Refining a nanobody against a bacterial deaminase-reductase domain protein

A glutamate stands out from a loop of the target, a bacterial bifunctional deaminase-reductase C-terminal domain-containing protein, and the starting nanobody surrounds it with an arginine, a phenylalanine and a leucine. Nearby lie a hydrophobic strand and a helix. All structures here are predicted by computer, and all outcomes are calculated from the modelled interfaces rather than measured.

The target sequence: MTRTGSGPLSPDELADWYAEPADLGEGTWVRASFITSLDGRVTGPDGRSGSLNAGSEGDAAVFAHLREWADVVVVGAGTVIEEEYTPLPGVALAVVTRGEVLPPTLAHTEPDAGGPETGEVVLVGGKGELTAAQIRAALVERGWRRIVVEGGPHLLDTWLREGLLDELCLTVRPVLAGGGGPLLVGRDVELDRLAGEATHLLTWGGDVLLRTRLR

The starting nanobody: QVQLQESGGGLVQAGGSLRLSCTTSGFTSSDYRLSWFRQAPGEEREFVGAIDWSDGDTDYADSVKGRFTISRDNAKNTFYLQMNSLKTEDTAVYYCAAARLTVIGGVYFLTKFYWGQGTQVTVSS

Computed backbone of the complex, before any changes:
């Protein structure tokens, strides 16, 4: 049944509301966290998520909580470049790349840069385009079972098409963005009517935060 | 422990050829992938190509495919970038790099990048 409530949530409340399944044990759990406008856009008019997510304290809190939960954050190299990712405190960063593109913010990073609290950075590549199944299996073999997919949109589409996203945490801003910006799911992505179960609905500062189990 | 030193840079006319060398030391394992990168002034460092130390398998950026070839000489602990049909756009500082490679089900994990000092290649028209 769908749990309902309102924020702000304390850190302990966030951990409770966003807990992995109680029966997971040592199993793998793959989550994504995204923010959209009411009409499903994932960026503002300038093509950046910043214009959409500014002022959403609930989205920021969930985003930070999921990184604290994760063993590894998975992100495409293009998004690392565009959003200027640096090594993350306390969590590994797996950068999915074609042809070993090395993002500038990571080009001079030593394995333990930023001290003992900074997580490992790995480039993840292969011969040609990787499937989400290949990526997931390799991460699990590395001992990383708590996986957060942060984007970009092409990486998310891959996980959705292969049915490998266990849950989607979605913040909906009560704005209509319009325009030609990217949607949460790309127009050319064919899904076989992927249906999920909303596990919770939360209001926070005027935003709606959904947690949806897809598997 | 891993050390890399490039050599062979210089000035060459468009359409010409040049071979870069990267001498390596500190490799006690076949778990490394060797790469060439380049960086033009004011630009970010760009992947050129790579070779797996263990099996010699190669990969190239689209911009250099068919013109550049990477090879290795394990007896000399050296790998090479053969650059043919050079264009003015190939002008850059070329760096060799080594990264710890782990392969799981066809997925490459690359960590612990080691870099050479770079060698200048200038292609004149």
């Amino acid at each position: 049944m769908t749990r309902t409530g309102s924020g702000p949530l304390s850190p302990d409340e966030l951990a409770d509301w966003y807990a992995e399944p109680a029966d997971l044990g040592e199993g793998t759990w793959v989550r994504a966290s995204f923010i959209t406008s009411l009409d499903g856009r994932v960026t503002g008019p300038d093509g950046r998520s910043g214009s959409l997510n500014a002022g959403s304290e609930g989205d920021a809190a969930v985003f930070a909580h999921l990184r604290e939960w994760a063993d590894v954050v998975v992100v495409g190299a293009g998004t690392v470049i565009e959003e200027e990712y640096t090594p993350l405190p306390g969590v590994a960063l797996a950068v999915v790349t074609r042809g070993e593109v090395l993002p500038p913010t990571l080009a001079h990073t030593e394995p333990d840069a930023g001290g003992p609290e900074t997580g490992e950075v790995v480039l993840v590549g292969g011969k040609g385009e990787l499937t989400a199944a290949q990526i997931r299996a390799a991460l699990v073999e590395r001992g990383w079972r708590r996986i957060v997919v942060e984007g970009g949109p092409h990486l998310l589409d891959t996980w959705l098409r292969e049915g490998l996203l266990d849950e989607l945490c979605l913040t909906v801003r009560p704005v209509l963005a319009g325009g030609g910006g990217p949607l949460l799911v790309g127009r050319d992505v064919e899904l076989d009517r992927l249906a999920g179960e909303a596990t919770h609905l939360l209001t926070w500062g005027g935003d709606v935060l959904l947690r949806t189990r897809l598997r | 422990q891993v050390q890399l030193q490039e050599s062979g840079g210089g000035l060459v006319q468009a359409g010409g050829s040049l071979r870069l060398s990267c001498t390596t030391s500190g490799f006690t394992s076949s778990d490394y992938r060797l790469s060439w990168f380049r960086q033009a002034p004011g630009e970010e460092r760009e992947f050129v190509g790579a070779i797996d130390w263990s099996d010699g398998d190669t990969d190239y950026a689209d911009s250099v495919k068919g013109r550049f070839t990477i090879s290795r000489d394990n007896a000399k602990n050296t790998f090479y970038l053969q650059m043919n049909s050079l264009k003015t756009e190939d002008t850059a500082v070329y760096y060799c790099a080594a990264a710890r490679l782990t392969v799981i089900g066809g997925v490459y994990f690359l960590t612990k990048f080691y870099w050479g000092q770079g060698t200048q290649v200038t292609v004149s028209s």

Numbering runs sequentially along each chain, without an antibody scheme. The glutamate is target E100, and its binder neighbours are R33 in CDR1, framework F47 and L110 in CDR3. The binder's CDR3 also follows the strand, with positions 108 and 110 making backbone hydrogen bonds to target G125 and L123, while its I104, V107 and F109 rest against the helix.

The first design combines T102E and Y108H in CDR3, and it ranks better than the start. Where T102 has no lasting partner, E102 forms a salt bridge with target R142. H108 keeps the backbone bond to target G125, while its packing shifts from target G125 and G126 to G126 and K127. The new charge pair is a plausible source of the gain, though the histidine may contribute. Both substitutions carry forward.

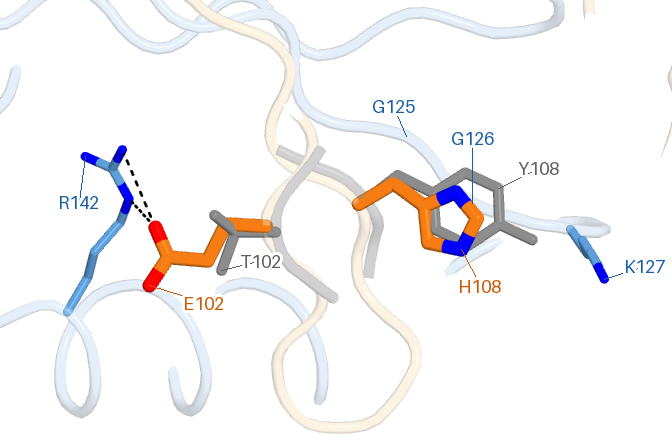
Y108H and T102E near target G125, G126, K127 and R142, with old side chains gray, new ones orange and target residues blue. Throughout, dashed lines are the polar contacts of just the one model drawn; the text follows the consensus of the predictions, so the two can differ.

R33G in CDR1 with Y114E in CDR3 ranks far worse than the best design so far. Glycine has no side chain to replace the arginine's salt bridge and packing with target E100, and E114 gives up the tyrosine's contact with target P111. Binder W115 also loses a hydrogen bond to the backbone of target A107. Either substitution could be costly, and neither is kept.

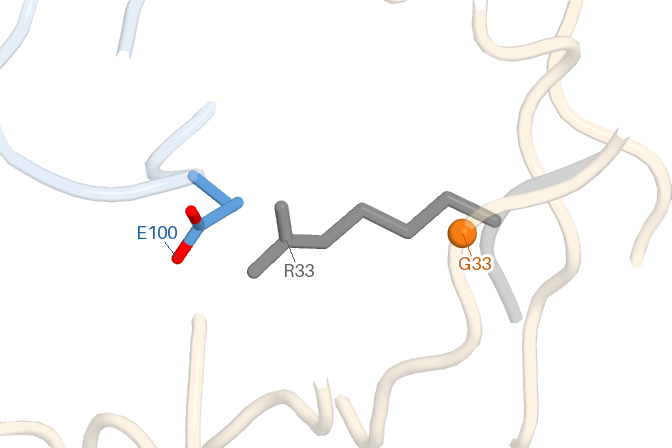
R33G beside target E100.

D57T in CDR2 with V107M in CDR3 is strongly disfavored by the calculation. Beforehand, D57 pairs with target K127, and V107 nestles among target L130, Q134 and A138. The altered nanobody cannot be placed reliably, so its contacts are unknown. A lost charge pair or crowding by the longer methionine is only a possible explanation.

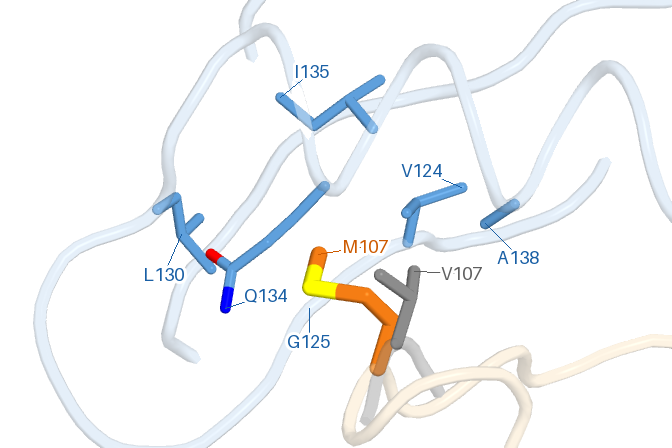
V107M among target V124, L130, Q134, I135 and A138.

With L110Y and Y114F in CDR3, the nanobody is expected to be a weaker binder. Y110 retains the backbone bond and adds packing against target L123, and F114 still meets target P111. Target K127 gains a salt bridge with binder D55 but loses touch with binder H108. These contacts do not clearly explain the decline, and they show that added packing need not improve a design.

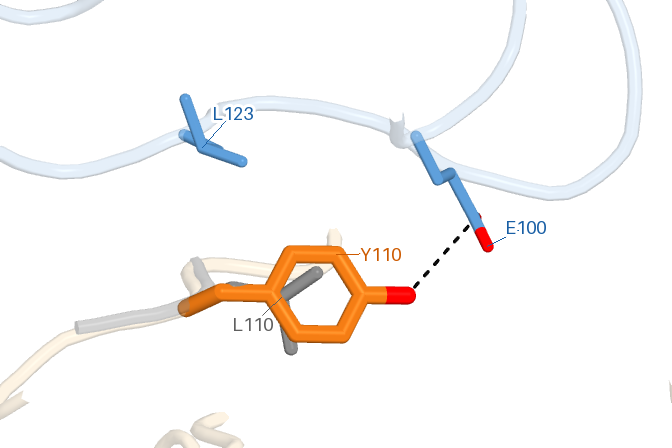
L110Y beside target E100 and L123.

The next design, R33V with H108S, ranks worse. Valine is short and uncharged, and it no longer engages target E100. Serine preserves the bond to target G125, which needs only backbone atoms, but loses the ring's contacts with target G126 and K127. Binder D57 loses its salt bridge too, so the cost may be spread over both target loops.

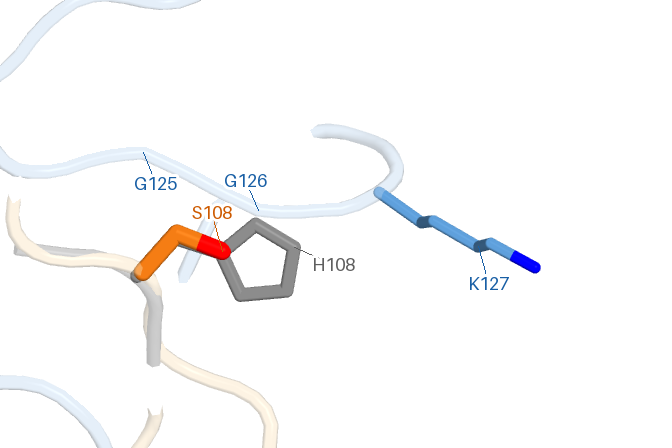
H108S beside target G125, G126 and K127.

D31N in CDR1 and V103I in CDR3 leave the ranking about the same. Neither position holds a steady contact with the target before or after. Elsewhere, target K127 gains a salt bridge with binder D52 but also comes near the positive binder R33, effects that may offset each other. The first design remains the best design so far.

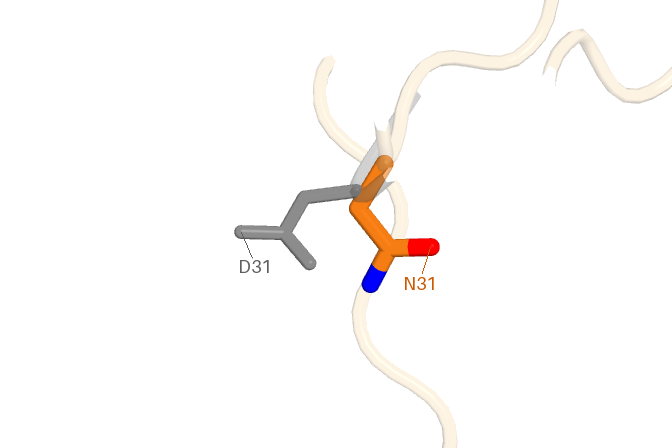
D31N, with no target residue close enough to be drawn.

The CDR3 substitutions F109L, K112Q and Y114F together rank about level with the best design so far. Leucine keeps the phenylalanine's contacts with target V122, V124, A138 and R142, missing only L139, which suggests that a smaller hydrophobic residue can serve here. Q112 gives up a glancing contact with target P111, while F114 stays against that proline. None is carried forward.

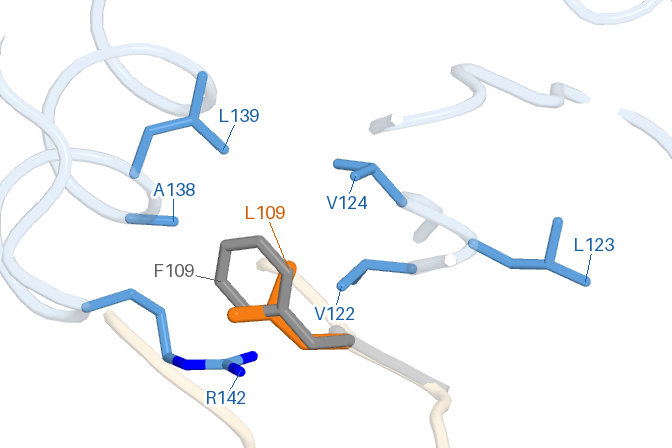
F109L among target V122, V124, A138, L139 and R142.

Combining R33H, L110F and F113M is expected to give a much weaker binder. H33 still touches target E100, but with a hydrogen bond in place of the salt bridge. F110 gains packing against target L123 as M113 loses it. Binder Y114 and W115 also come away from target P111 and L102, so the end of CDR3 appears to loosen along with the charge pairing.

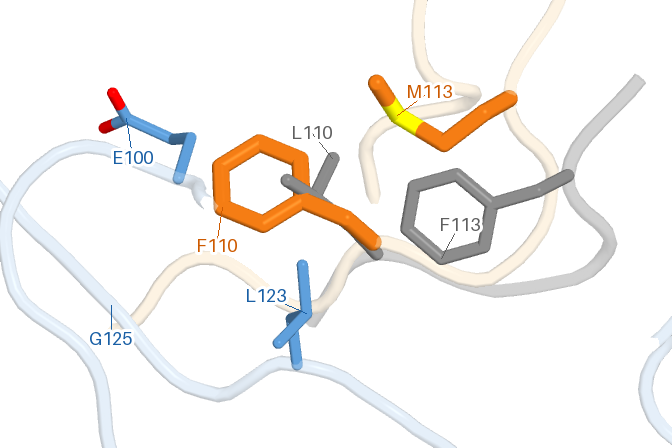
L110F and F113M near target E100, L123 and G125.

The calculation disfavors the design with D57E, I104M and Y114L. Although E57 keeps the negative charge, it loses the salt bridge to target K127, a hint that side-chain length matters there. M104 touches target E141 and R142 but no longer A138, and L114 maintains contact with target P111. A new hydrogen bond from binder H108 to target E100 apparently does not compensate.

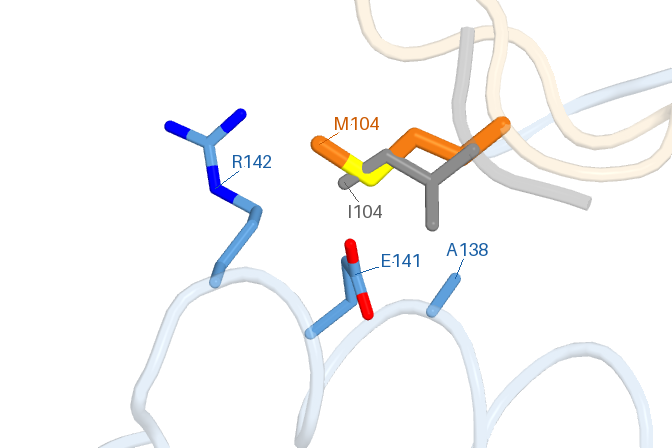
I104M beside target A138, E141 and R142.

R33N, E102T and I104V together rank far worse. N33 loses the salt bridge to target E100, and T102 loses the one to target R142. The shorter V104 still meets target A138 and E141 but falls short of R142. Removing charge pairs from both the loop and the helix is a likely reason for the large drop.

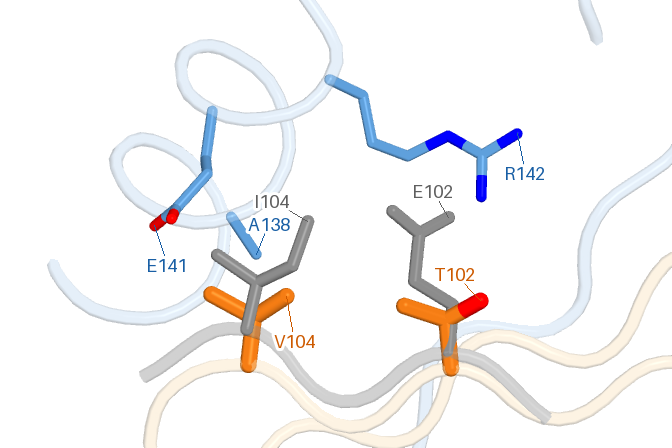
I104V and E102T near target A138, E141 and R142.

A50K in CDR2 with F109Y in CDR3 is heavily disfavored. K50 adds a charge without finding a steady target partner. Y109 hydrogen bonds to the backbone of target A138 and L139, yet binder I104 loses contact with target A138 and R142, and binder D57 loses its salt bridge. The hydroxyl may disturb a snug, largely nonpolar fit, or the lysine may upset nearby charges. The first design still stands.

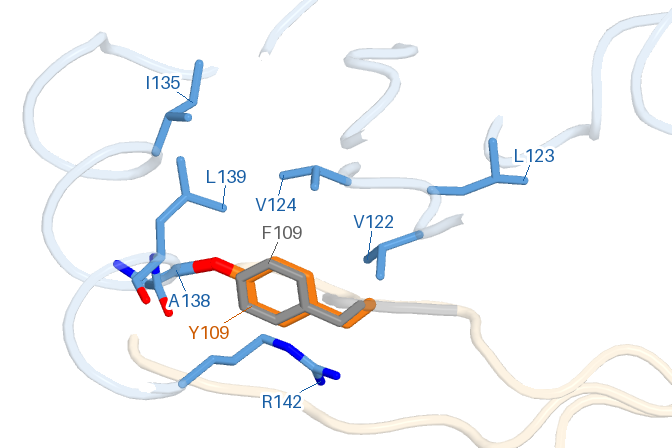
F109Y among target V122, V124, A138, L139 and R142.

With L34V in CDR1 and G106S and H108R in CDR3, the nanobody is expected to be a stronger binder. Position 34 stays out of steady contact, and S106 brushes target Q134 as well as the residues that glycine grazes. R108 keeps the backbone bond to target G125 and lies against target G126, despite the like charge of nearby target K127. Elsewhere, binder S35 gains a hydrogen bond to target E100 and binder D59 a salt bridge with target K127, while binder I104 leaves target R142. The benefit may therefore be indirect. All three substitutions join the best design so far.

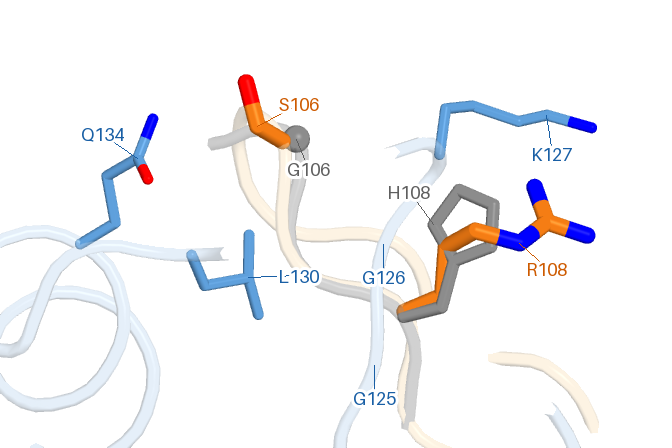
H108R and G106S near target G125, G126, K127, L130 and Q134.

On that background, R108H with F113I ranks worse. H108 keeps the contacts with target G125 and G126 and relieves the close approach of positive charges, and I113 still touches target L123. However, the interactions just gained by binder S35 and D59 disappear. The arginine, the aromatic ring or both may help hold the arrangement that allows them.

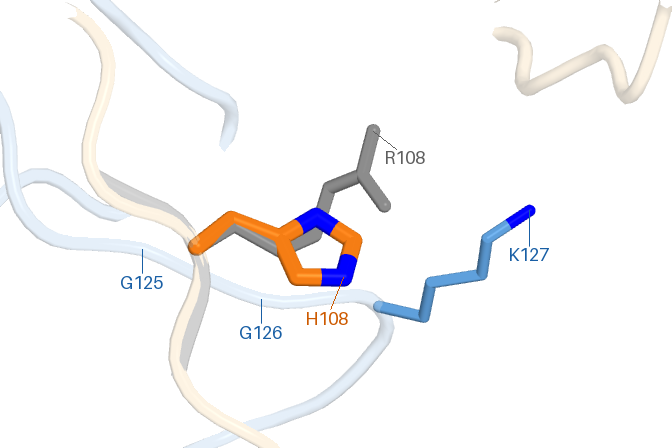
R108H beside target G125, G126 and K127.

A much weaker binder is expected from I104V with F113L. V104 touches target A138 and E141 just as isoleucine does, though with less nonpolar surface. L113 leaves target L123 for target L102. Every design that replaces F113 ranks lower, which suggests that its broad ring suits this spot, although it is never changed alone.

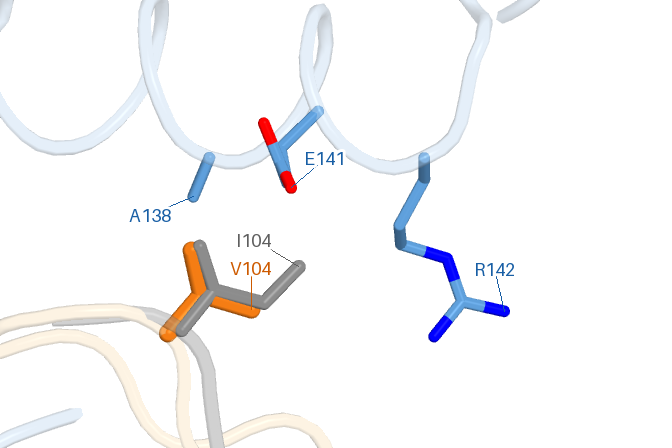
I104V beside target A138, E141 and R142.

D52N in CDR2 with F109L in CDR3 is favored by the calculation. Position 52 has no steady target contact with either side chain. L109 stays against target V122, V124 and R142 while releasing A138 and L139, and binder T111 gains contact with target E120. The contacts offer no clear explanation. Since F109L also appears in an earlier design that ranks level, the gain may depend on D52N or on the other differences between those designs. Both substitutions are kept.

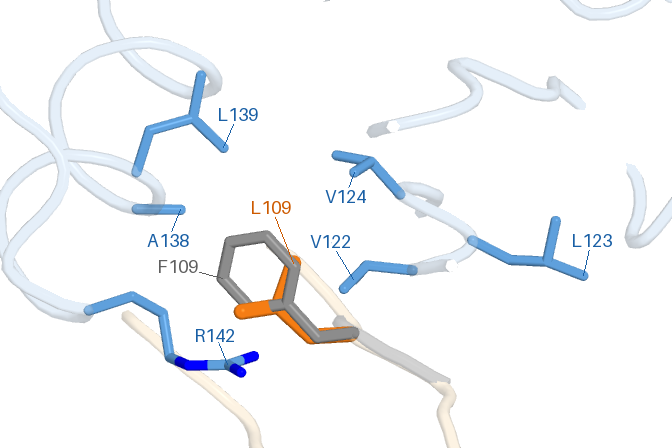
F109L among target V122, V124, A138, L139 and R142.

This design is the best overall, carrying L34V, D52N, T102E, G106S, Y108R and F109L. It ranks far better than the start, and its interface is predicted with confidence. In that model, binder S106 hydrogen bonds to target Q134, and binder R108 to the backbone of target G126.

The final nanobody: QVQLQESGGGLVQAGGSLRLSCTTSGFTSSDYRVSWFRQAPGEEREFVGAINWSDGDTDYADSVKGRFTISRDNAKNTFYLQMNSLKTEDTAVYYCAAARLEVIGSVRLLTKFYWGQGTQVTVSS

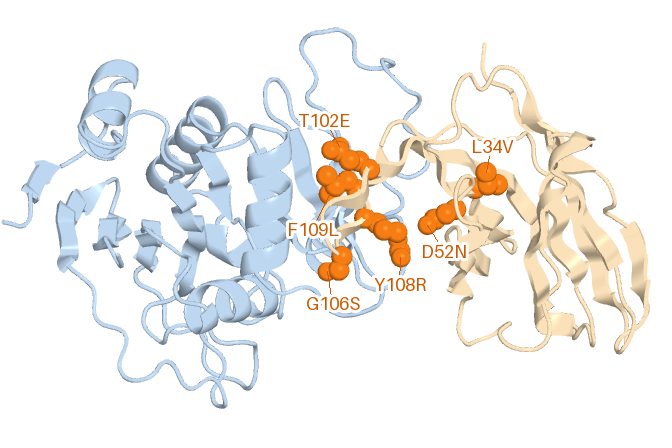
The final complex, with the target pale blue, the binder pale orange and side chains that differ from the start as orange spheres.

Against this target, the predictions favor a CDR3 whose backbone at 108 and 110 pairs with the target strand, surrounded by well-fitted hydrophobic side chains. In the binder, these are branched I104 and V107 against the helix, leucine or phenylalanine at 109, leucine at 110, and F113 against target L123. Around them, the favored charge pairs are binder R33 with target E100, binder E102 with target R142, and binder D57 and D59 with target K127. Arginine at binder 108 is accommodated despite that nearby lysine.

Because the substitutions always come in groups, the cautions are inferences. The predictions disfavor designs that replace binder R33, D57, I104 or F113, put an aromatic ring at 110, or combine tyrosine at 109 with lysine at 50. They favor keeping the strand pairing and hydrophobic fit intact while adding complementary charges at the edges.